The target is a TOBE domain-containing protein from Cyanophyceae.

Target sequence: MNLLTLRCEQQAALFAHLRLPLPKAMGDPREVVLGIRPEHLCLLEKEDAQGVRGTVDLVENLGMSRLLRIKVEGYDLRLRMLLPADQPWSGEAVIFGVPRDRLHWFDSQTQVRWG

Starting minibinder sequence: QPLVFRYSTTDLFIEGDDVVLEYRSPYARRASFSVLNARAPVKLVRRGDVVTARIPLRSLRGRARVRLRVGGRERTYTFRTDGLDRSGRYVNNQ

Co-folded model of the target and the binder:
Amino acid sequence: MNLLTLRCEQQAALFAHLRLPLPKAMGDPREVVLGIRPEHLCLLEKEDAQGVRGTVDLVENLGMSRLLRIKVEGYDLRLRMLLPADQPWSGEAVIFGVPRDRLHWFDSQTQVRWG
Amino acid sequence: QPLVFRYSTTDLFIEGDDVVLEYRSPYARRASFSVLNARAPVKLVRRGDVVTARIPLRSLRGRARVRLRVGGRERTYTFRTDGLDRSGRYVNNQ
Repeated sequence: MNLLTLRCEQQAALFAHLRLPLPKAMGDPREVVLGIRPEHLCLLEKEDAQGVRGTVDLVENLGMSRLLRIKVEGYDLRLRMLLPADQPWSGEAVIFGVPRDRLHWFDSQTQVRWG
Repeated sequence: QPLVFRYSTTDLFIEGDDVVLEYRSPYARRASFSVLNARAPVKLVRRGDVVTARIPLRSLRGRARVRLRVGGRERTYTFRTDGLDRSGRYVNNQ
């Protein structure tokens, strides 16, 4: 799972240019750990306001799948995205989506899971 | 996926004139790196659950293929070395 420490503002975590709403139970923290599984990130085919641009600097061939290491463009964020072996993709640039119903939230100080 | 790769991480970065790969795993003592598409020296350093491979950039061509072996299992890493902004311009690889 990707575990990303993110700054928070006004009950939202800052992920690149996106503002991801926090669970209400977390209140209004200054920082959070976001968890997202590599297989739940999605490759987008074209520009989208909710899409995140990145550069793939490593491809790990796992046999049945490829694990892409992505540096988010313009931000100090790195994460991994899993592509099935049969999903067509080539090159170095990606645009990916962050599905809101697949996010996991952890308290940055206690590591307690909030959802 | 094989147990030796479960709960492991592999990172790649440039440090000085080297490509560096770091494999963090409980199985790191059984791990080694080699370059598949060039004659390149690989300097391995092992500390705890981390094995680090250092490969001089000049020994690689524009697209590198590096094999990580852990026991009888392996993974292959493919990356470009010629797109790096080390001096502001990569018009020519030397």

Every structure described here, and every conclusion about binding, comes from computation rather than measurement.

The first mutant carries Thr10→Ser, in the binder's first strand. The starting design has no reliable placement on the target, so no contacts can be assigned to Thr10. The mutation is predicted to improve binding greatly, and the mutant becomes the running best. Ser10 only grazes the target's Glu60 and Arg80, too little to explain so large a change. Serine keeps threonine's hydroxyl but lacks its methyl group, so the smaller side chain may let the strand settle against the target.

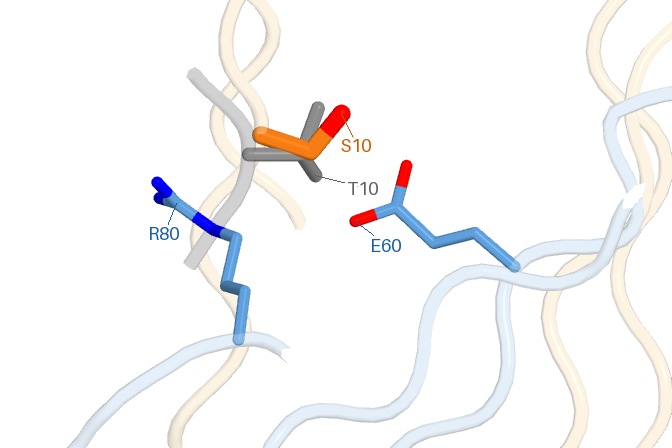
Thr10→Ser beside the target's Glu60 and Arg80, with the old side chain in gray, the new one in orange and target residues in blue. Each close-up shows one of several predicted models, with close polar atoms joined by dashes; some don't hold up in repeat predictions, and the text doesn't count them.

The next mutation, Gly83→Arg, lies in a binder loop, where the glycine makes only glancing contact with the target's Asp57. This mutant ranks higher and takes over as the running best. Arg83 forms a salt bridge with the target's Glu92, while the binder's Asp85 loses one with the target's Lys71. The long, positive side chain reaches an acidic group that glycine cannot, which probably outweighs the loss.

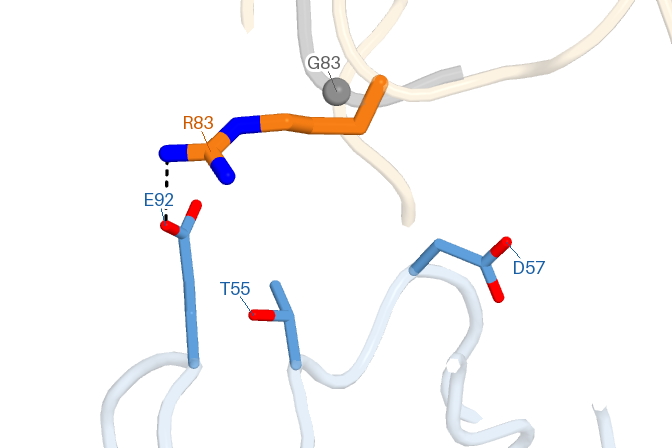
Gly83→Arg with the target's Thr55, Asp57 and Glu92.

Tyr77→Trp and Arg80→Lys come together in the binder's seventh strand. Tyr77 lies against the target's Leu58 and Glu60, and the binder's Arg80 forms a salt bridge with the target's Glu92. The pair is strongly disfavored by the calculation and is not kept. The mutant cannot be placed on the target with confidence. Tryptophan may be too bulky for the space that tyrosine fills, or the shorter lysine may pair less well with Glu92, but the two effects cannot be separated.

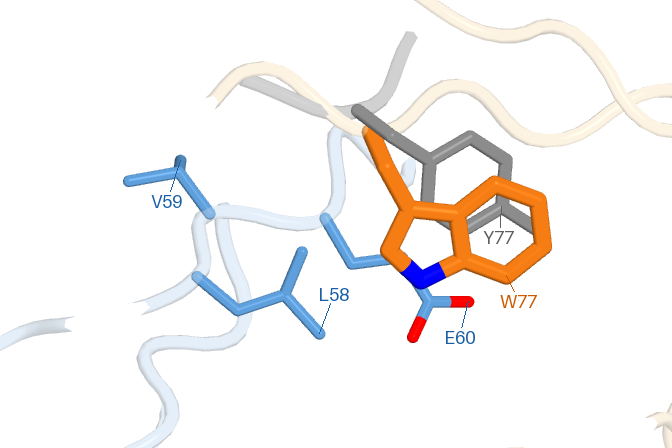
Tyr77→Trp with the target's Leu58, Val59 and Glu60.

Back in the first strand, Asp11→Ser replaces a binder residue that forms salt bridges with the target's Arg69 and Arg78. Predicted binding is sharply reduced, so Asp11 stays. No dependable binding position emerges for the mutant. Serine is small and polar but uncharged, which suggests that a hydroxyl cannot stand in for a carboxylate among these arginines.

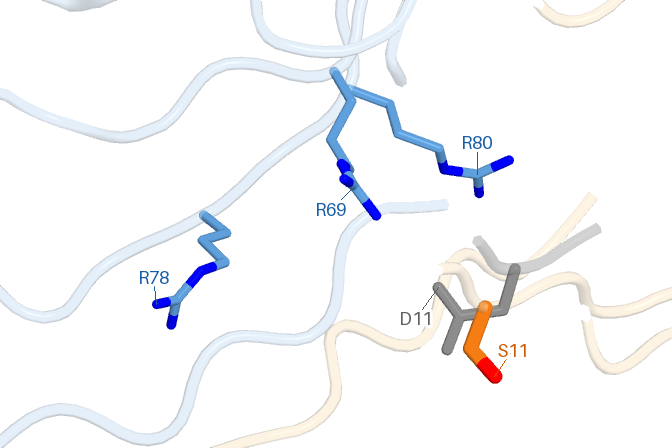
Asp11→Ser with the target's Arg69, Arg78 and Arg80.

Asp11→Ile puts a branched, hydrophobic side chain at the same binder position, in place of the aspartate that pairs with the target's Arg69 and Arg78. This mutant is predicted to bind much worse than the running best and is dropped. Its position on the target is also uncertain. Serine and isoleucine differ in size and polarity, so the missing negative charge is the simplest explanation for both results.

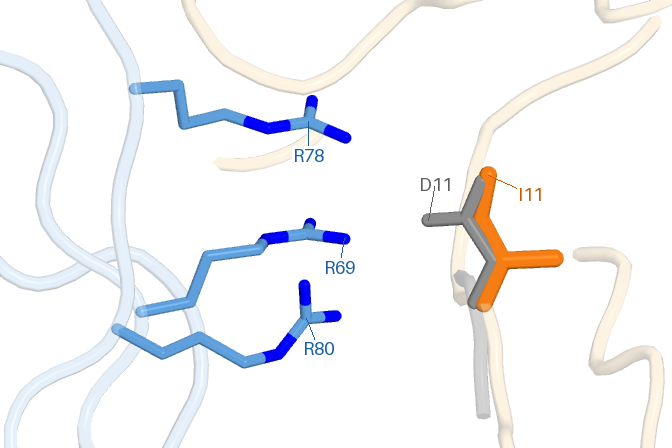
Asp11→Ile, overlaid on the earlier design's pose, with the target's Arg69, Arg78 and Arg80.

The following mutant combines Thr78→Ile, in the seventh strand, with Gln94→Arg, at the binder's C-terminus. The backbone of Thr78 hydrogen-bonds to that of the target's Val59, while Gln94 rests against the target's Arg80 and hydrogen-bonds to it. The combination ranks far lower, and neither mutation is carried forward. The binder sits differently: Ile78 packs against the target's Val56 and Asp57, its backbone now pairs with Asp57, and Arg94 finds no lasting partner. Isoleucine may encourage a shifted strand pairing, or Arg94 may be repelled by the target's Arg80. This mutant alone cannot distinguish the two.

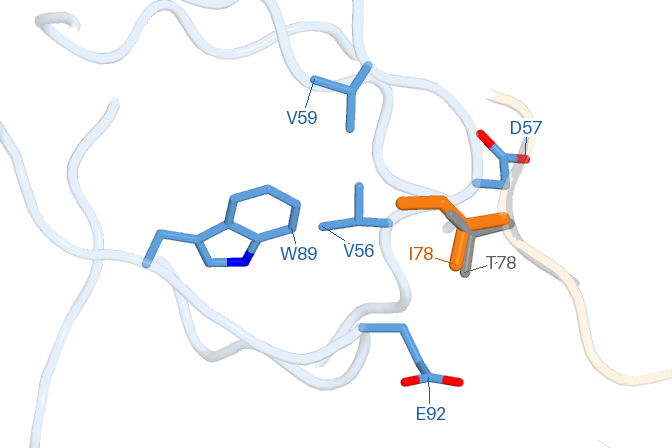
Thr78→Ile, with the earlier binder overlaid on the mutant's pose, near the target's Val56, Asp57, Val59, Trp89 and Glu92.

Phe79→Tyr adds a hydroxyl to a ring in the binder's seventh strand that packs against the target's Leu58. The mutation is predicted to impair binding severely, and the running best keeps Phe79. The calculation no longer arrives at a trustworthy complex. A likely reason is that the ring occupies a snug, nonpolar site, where a hydroxyl would need both extra room and a hydrogen-bond partner.

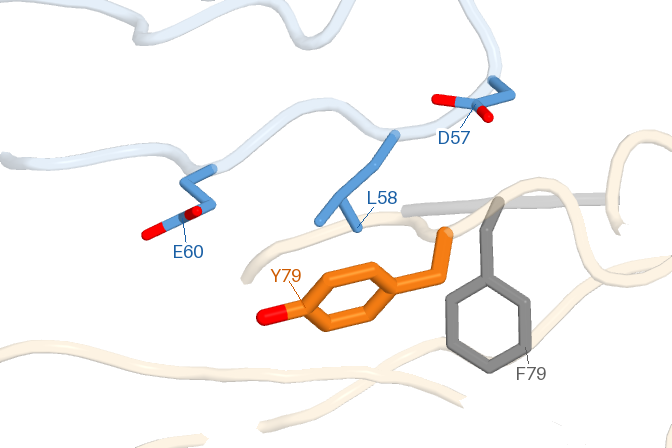
Phe79→Tyr, overlaid on the earlier design's pose, with the target's Asp57, Leu58 and Glu60.

Leu12→Val and Phe13→Trp change neighboring residues in the binder's first strand. Leu12 packs against the target's Leu58 and makes a backbone hydrogen bond to its Arg69, whereas Phe13 has no consistent contact with the target. Predicted binding is improved, and both mutations join the running best. Val12 keeps the contacts that leucine made, and Trp13 likewise stays clear of the target. The binder's Asp11 gains a salt bridge with the target's Arg80 and now pairs with Arg69 and Arg80. Valine suits strands well, and either mutation could adjust how this strand presents Asp11, so neither can be credited alone.

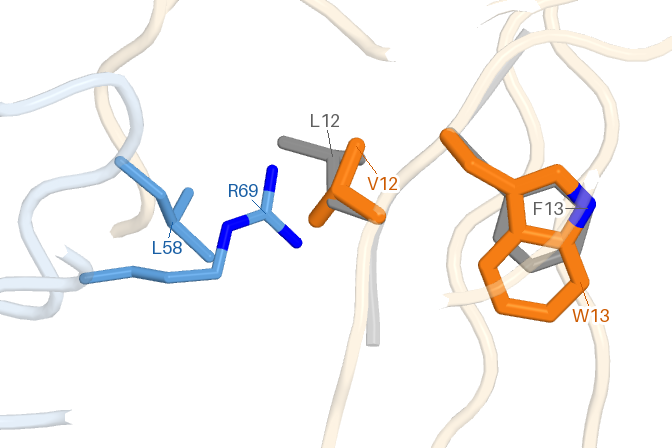
Leu12→Val and Phe13→Trp with the target's Leu58 and Arg69.

Next, Leu3→Arg is paired with Asp11→Ser. The binder's Leu3 sits in a loop near the N-terminus and does not engage the target, while Asp11 holds its salt bridges to the target's Arg69 and Arg80. The calculation strongly disfavors this mutant, which is set aside. The binder adopts another pose, in which Ser11 merely brushes the target's Leu58 and Val59 and Arg3 has no regular partner. Asp11→Ser was very damaging by itself in an earlier design, so the lost charge is probably enough to explain the result.

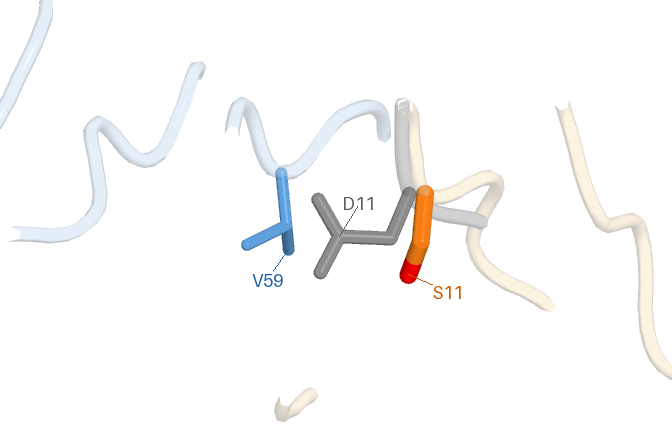
Asp11→Ser near the target's Val59, with the earlier binder overlaid on the mutant's pose.

Asp85→Glu lengthens an acidic side chain in a binder loop, where the aspartate lies against the target's Arg78 and forms a salt bridge with it. Predicted binding is essentially unchanged, and the running best stands. Glu85 keeps the salt bridge but comes close to the target's Asp57, which carries the same charge. Elsewhere, the binder's Tyr90 gains packing against the target's Arg80. Either acid can apparently serve Arg78, and the smaller gains and losses may cancel.

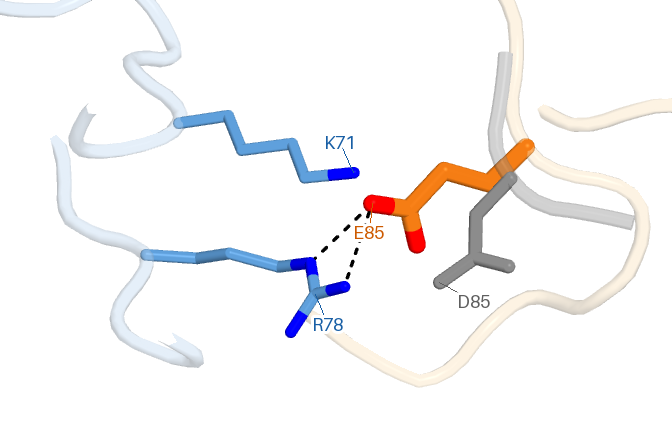
Asp85→Glu with the target's Lys71 and Arg78.

Pro26→Ala alters a binder loop residue that makes no sustained contact with the target. The mutant ranks about level with the running best and is not adopted. Ala26 does not reach the target either. Replacing proline usually loosens a backbone, but any such effect here seems to matter little to the interface.

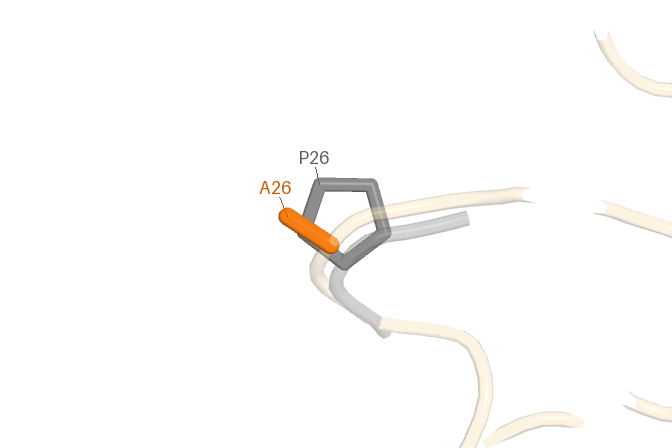
Pro26→Ala, with no target residue close enough to be drawn.

Arg6→Glu reverses the charge of another binder loop residue with no stable partner on the target. The calculation neither favors nor disfavors it, so Arg6 remains. Glu6 also lacks a partner, which probably explains why its charge matters so little. The binder's Asp85 regains its salt bridge with the target's Lys71, without an evident benefit.

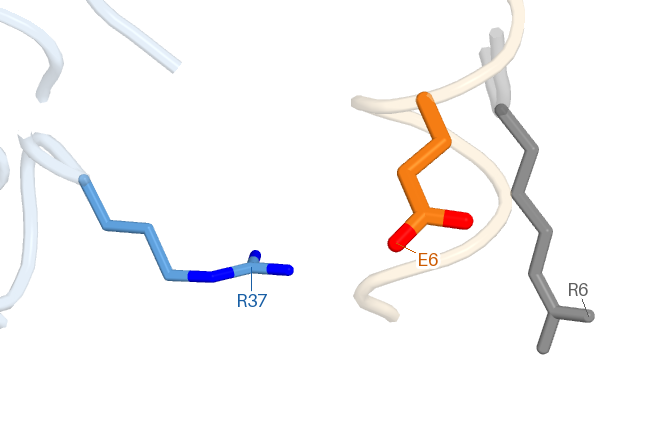
Arg6→Glu and the target's Arg37, with the earlier binder overlaid on the mutant's pose.

Ser32→Thr, in the binder's third strand, is then combined with Asp85→Glu. Ser32 takes no regular part in the interface, while Asp85 packs and pairs with the target's Arg78. This mutant is predicted to bind about as well as the running best, and neither mutation is kept. Thr32 stays off the target. Glu85 preserves both the packing and the salt bridge with Arg78 and also pairs with the target's Lys71. The Lys71 bridge has now come and gone without tracking the ranking, which suggests that it contributes little.

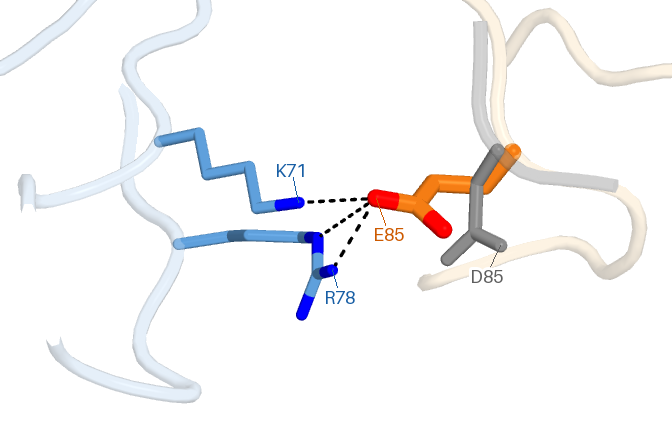
Asp85→Glu with the target's Lys71 and Arg78, in the mutant that also carries Ser32→Thr.

Another mutant joins Ser32→Thr to Asn93→Arg. The binder's Ser32 has no settled target contact, and Asn93, in its C-terminal tail, hydrogen-bonds to the target's Arg80. Predicted binding hardly moves, leaving the running best in place. Neither Thr32 nor Arg93 holds a contact with the target. The lost hydrogen bond seems dispensable, perhaps because a tail residue can turn toward solvent at little cost.

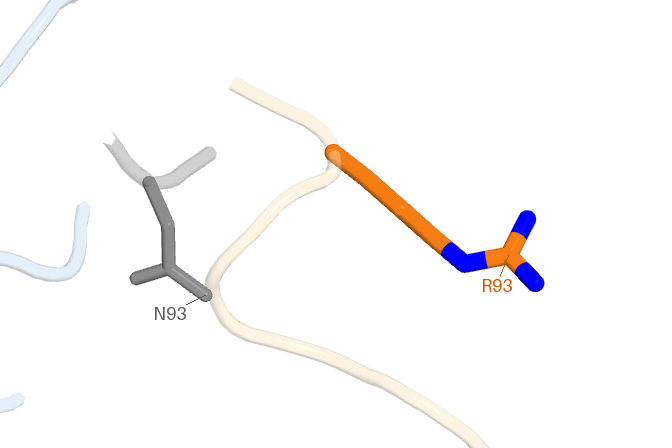
Asn93→Arg, with the earlier binder overlaid on the mutant's pose and no target residue near enough to be drawn.

Thr78→Ile now appears by itself, at the binder position whose backbone hydrogen-bonds to the target's Val59. The mutant ranks about the same as the running best, which retains Thr78. Ile78 makes the same backbone bond, as one might expect of an interaction that does not use the side chain, and both residues are β-branched and at home in a strand. This points to Gln94→Arg, or to the combination, as the cause of the earlier drop. The inference is tentative, because the binder has since changed at positions 12 and 13.

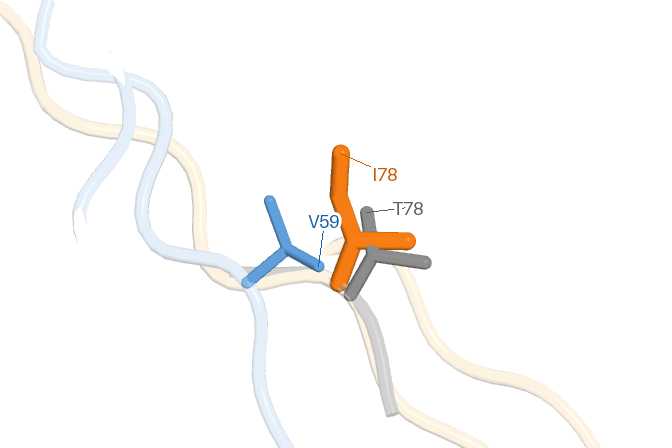
Thr78→Ile with the target's Val59.

Asn93→Ile places a hydrophobic residue in the binder's tail, where the asparagine hydrogen-bonds to the target's Arg80. The mutation is predicted to leave binding much as it is, and it is not carried forward. Ile93 gives up the hydrogen bond and makes only light contact with the target's Met1 and Leu3. With asparagine, arginine and isoleucine all giving similar results, this side chain appears to matter little.

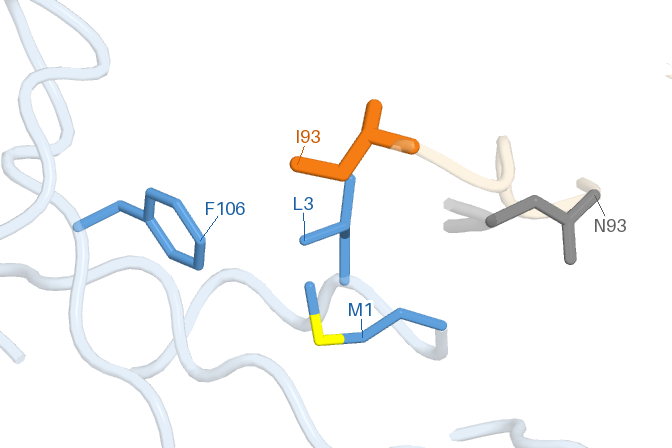
Asn93→Ile and the target's Met1, Leu3 and Phe106, with the earlier binder overlaid on the mutant's pose.

Ser10→Gln returns to the binder's first strand. In the running best, Ser10 hydrogen-bonds to the target's Glu60 and makes a backbone hydrogen bond to its Arg80. The mutant is predicted to bind far worse and is discarded. Gln10 keeps the backbone bond but loses the bond to Glu60, and the neighboring Asp11 loses its salt bridge with the target's Arg80. The binder's Asn93 gains packing against the target's Leu3, which evidently does not compensate. Since both threonine and glutamine fare much worse than serine, this position probably has room for only a small side chain.

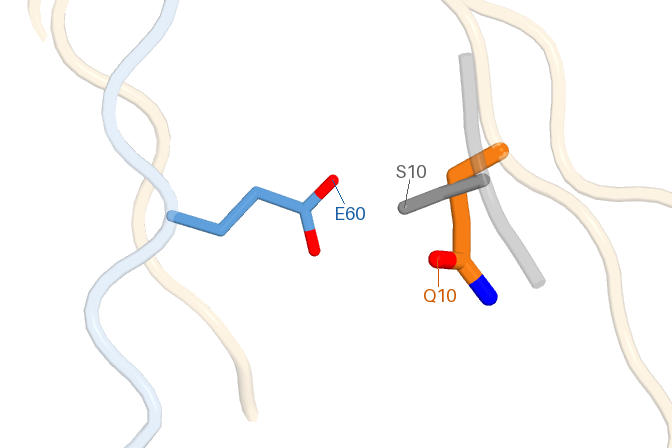
Ser10→Gln with the target's Glu60.

The best design overall carries Thr10→Ser, Leu12→Val, Phe13→Trp and Gly83→Arg. It ranks far higher than the starting design, and its interface is predicted with confidence.

Final sequence: QPLVFRYSTSDVWIEGDDVVLEYRSPYARRASFSVLNARAPVKLVRRGDVVTARIPLRSLRGRARVRLRVGGRERTYTFRTDRLDRSGRYVNNQ

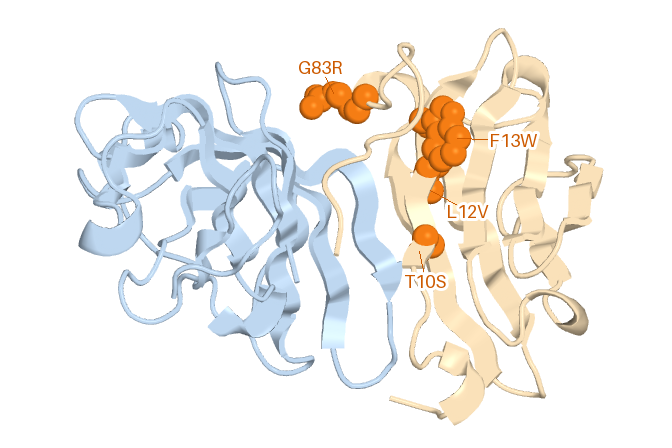
The whole final complex, with the target in pale blue, the binder in pale orange and the side chains that differ from the start as orange spheres.

For this target, the predictions favor a binder that pairs a strand with the target's strand around Val59 and Asn61, here through the backbones of Thr78 and Thr76. Position 78 accepts either threonine or isoleucine. Nonpolar packing centers on the target's Leu58, which is covered by the binder's Val12, Tyr77 and Phe79. An unsubstituted phenyl ring is preferred to tyrosine at 79.

In the binder's first strand, the predictions favor a small serine at 10, hydrogen-bonded to the target's Glu60, and a negative charge at 11, facing the target's Arg69 and Arg80. Complementary charges surround this core. The binder's Arg75 pairs with the target's Glu60 and packs against its Leu62, while the binder's Arg80 and Arg83 pair with the target's Glu92. Either acid at binder position 85 serves the target's Arg78, against which the binder's Tyr90 also packs. Binder positions 6, 26, 32 and 93 tolerate the substitutions tried but gain nothing from them.

The calculations argue against removing the charge at 11, enlarging the side chain at 10 or adding a hydroxyl at 79. They also disfavor Tyr77→Trp with Arg80→Lys, and Thr78→Ile with Gln94→Arg, although the mutation responsible in each pair remains uncertain.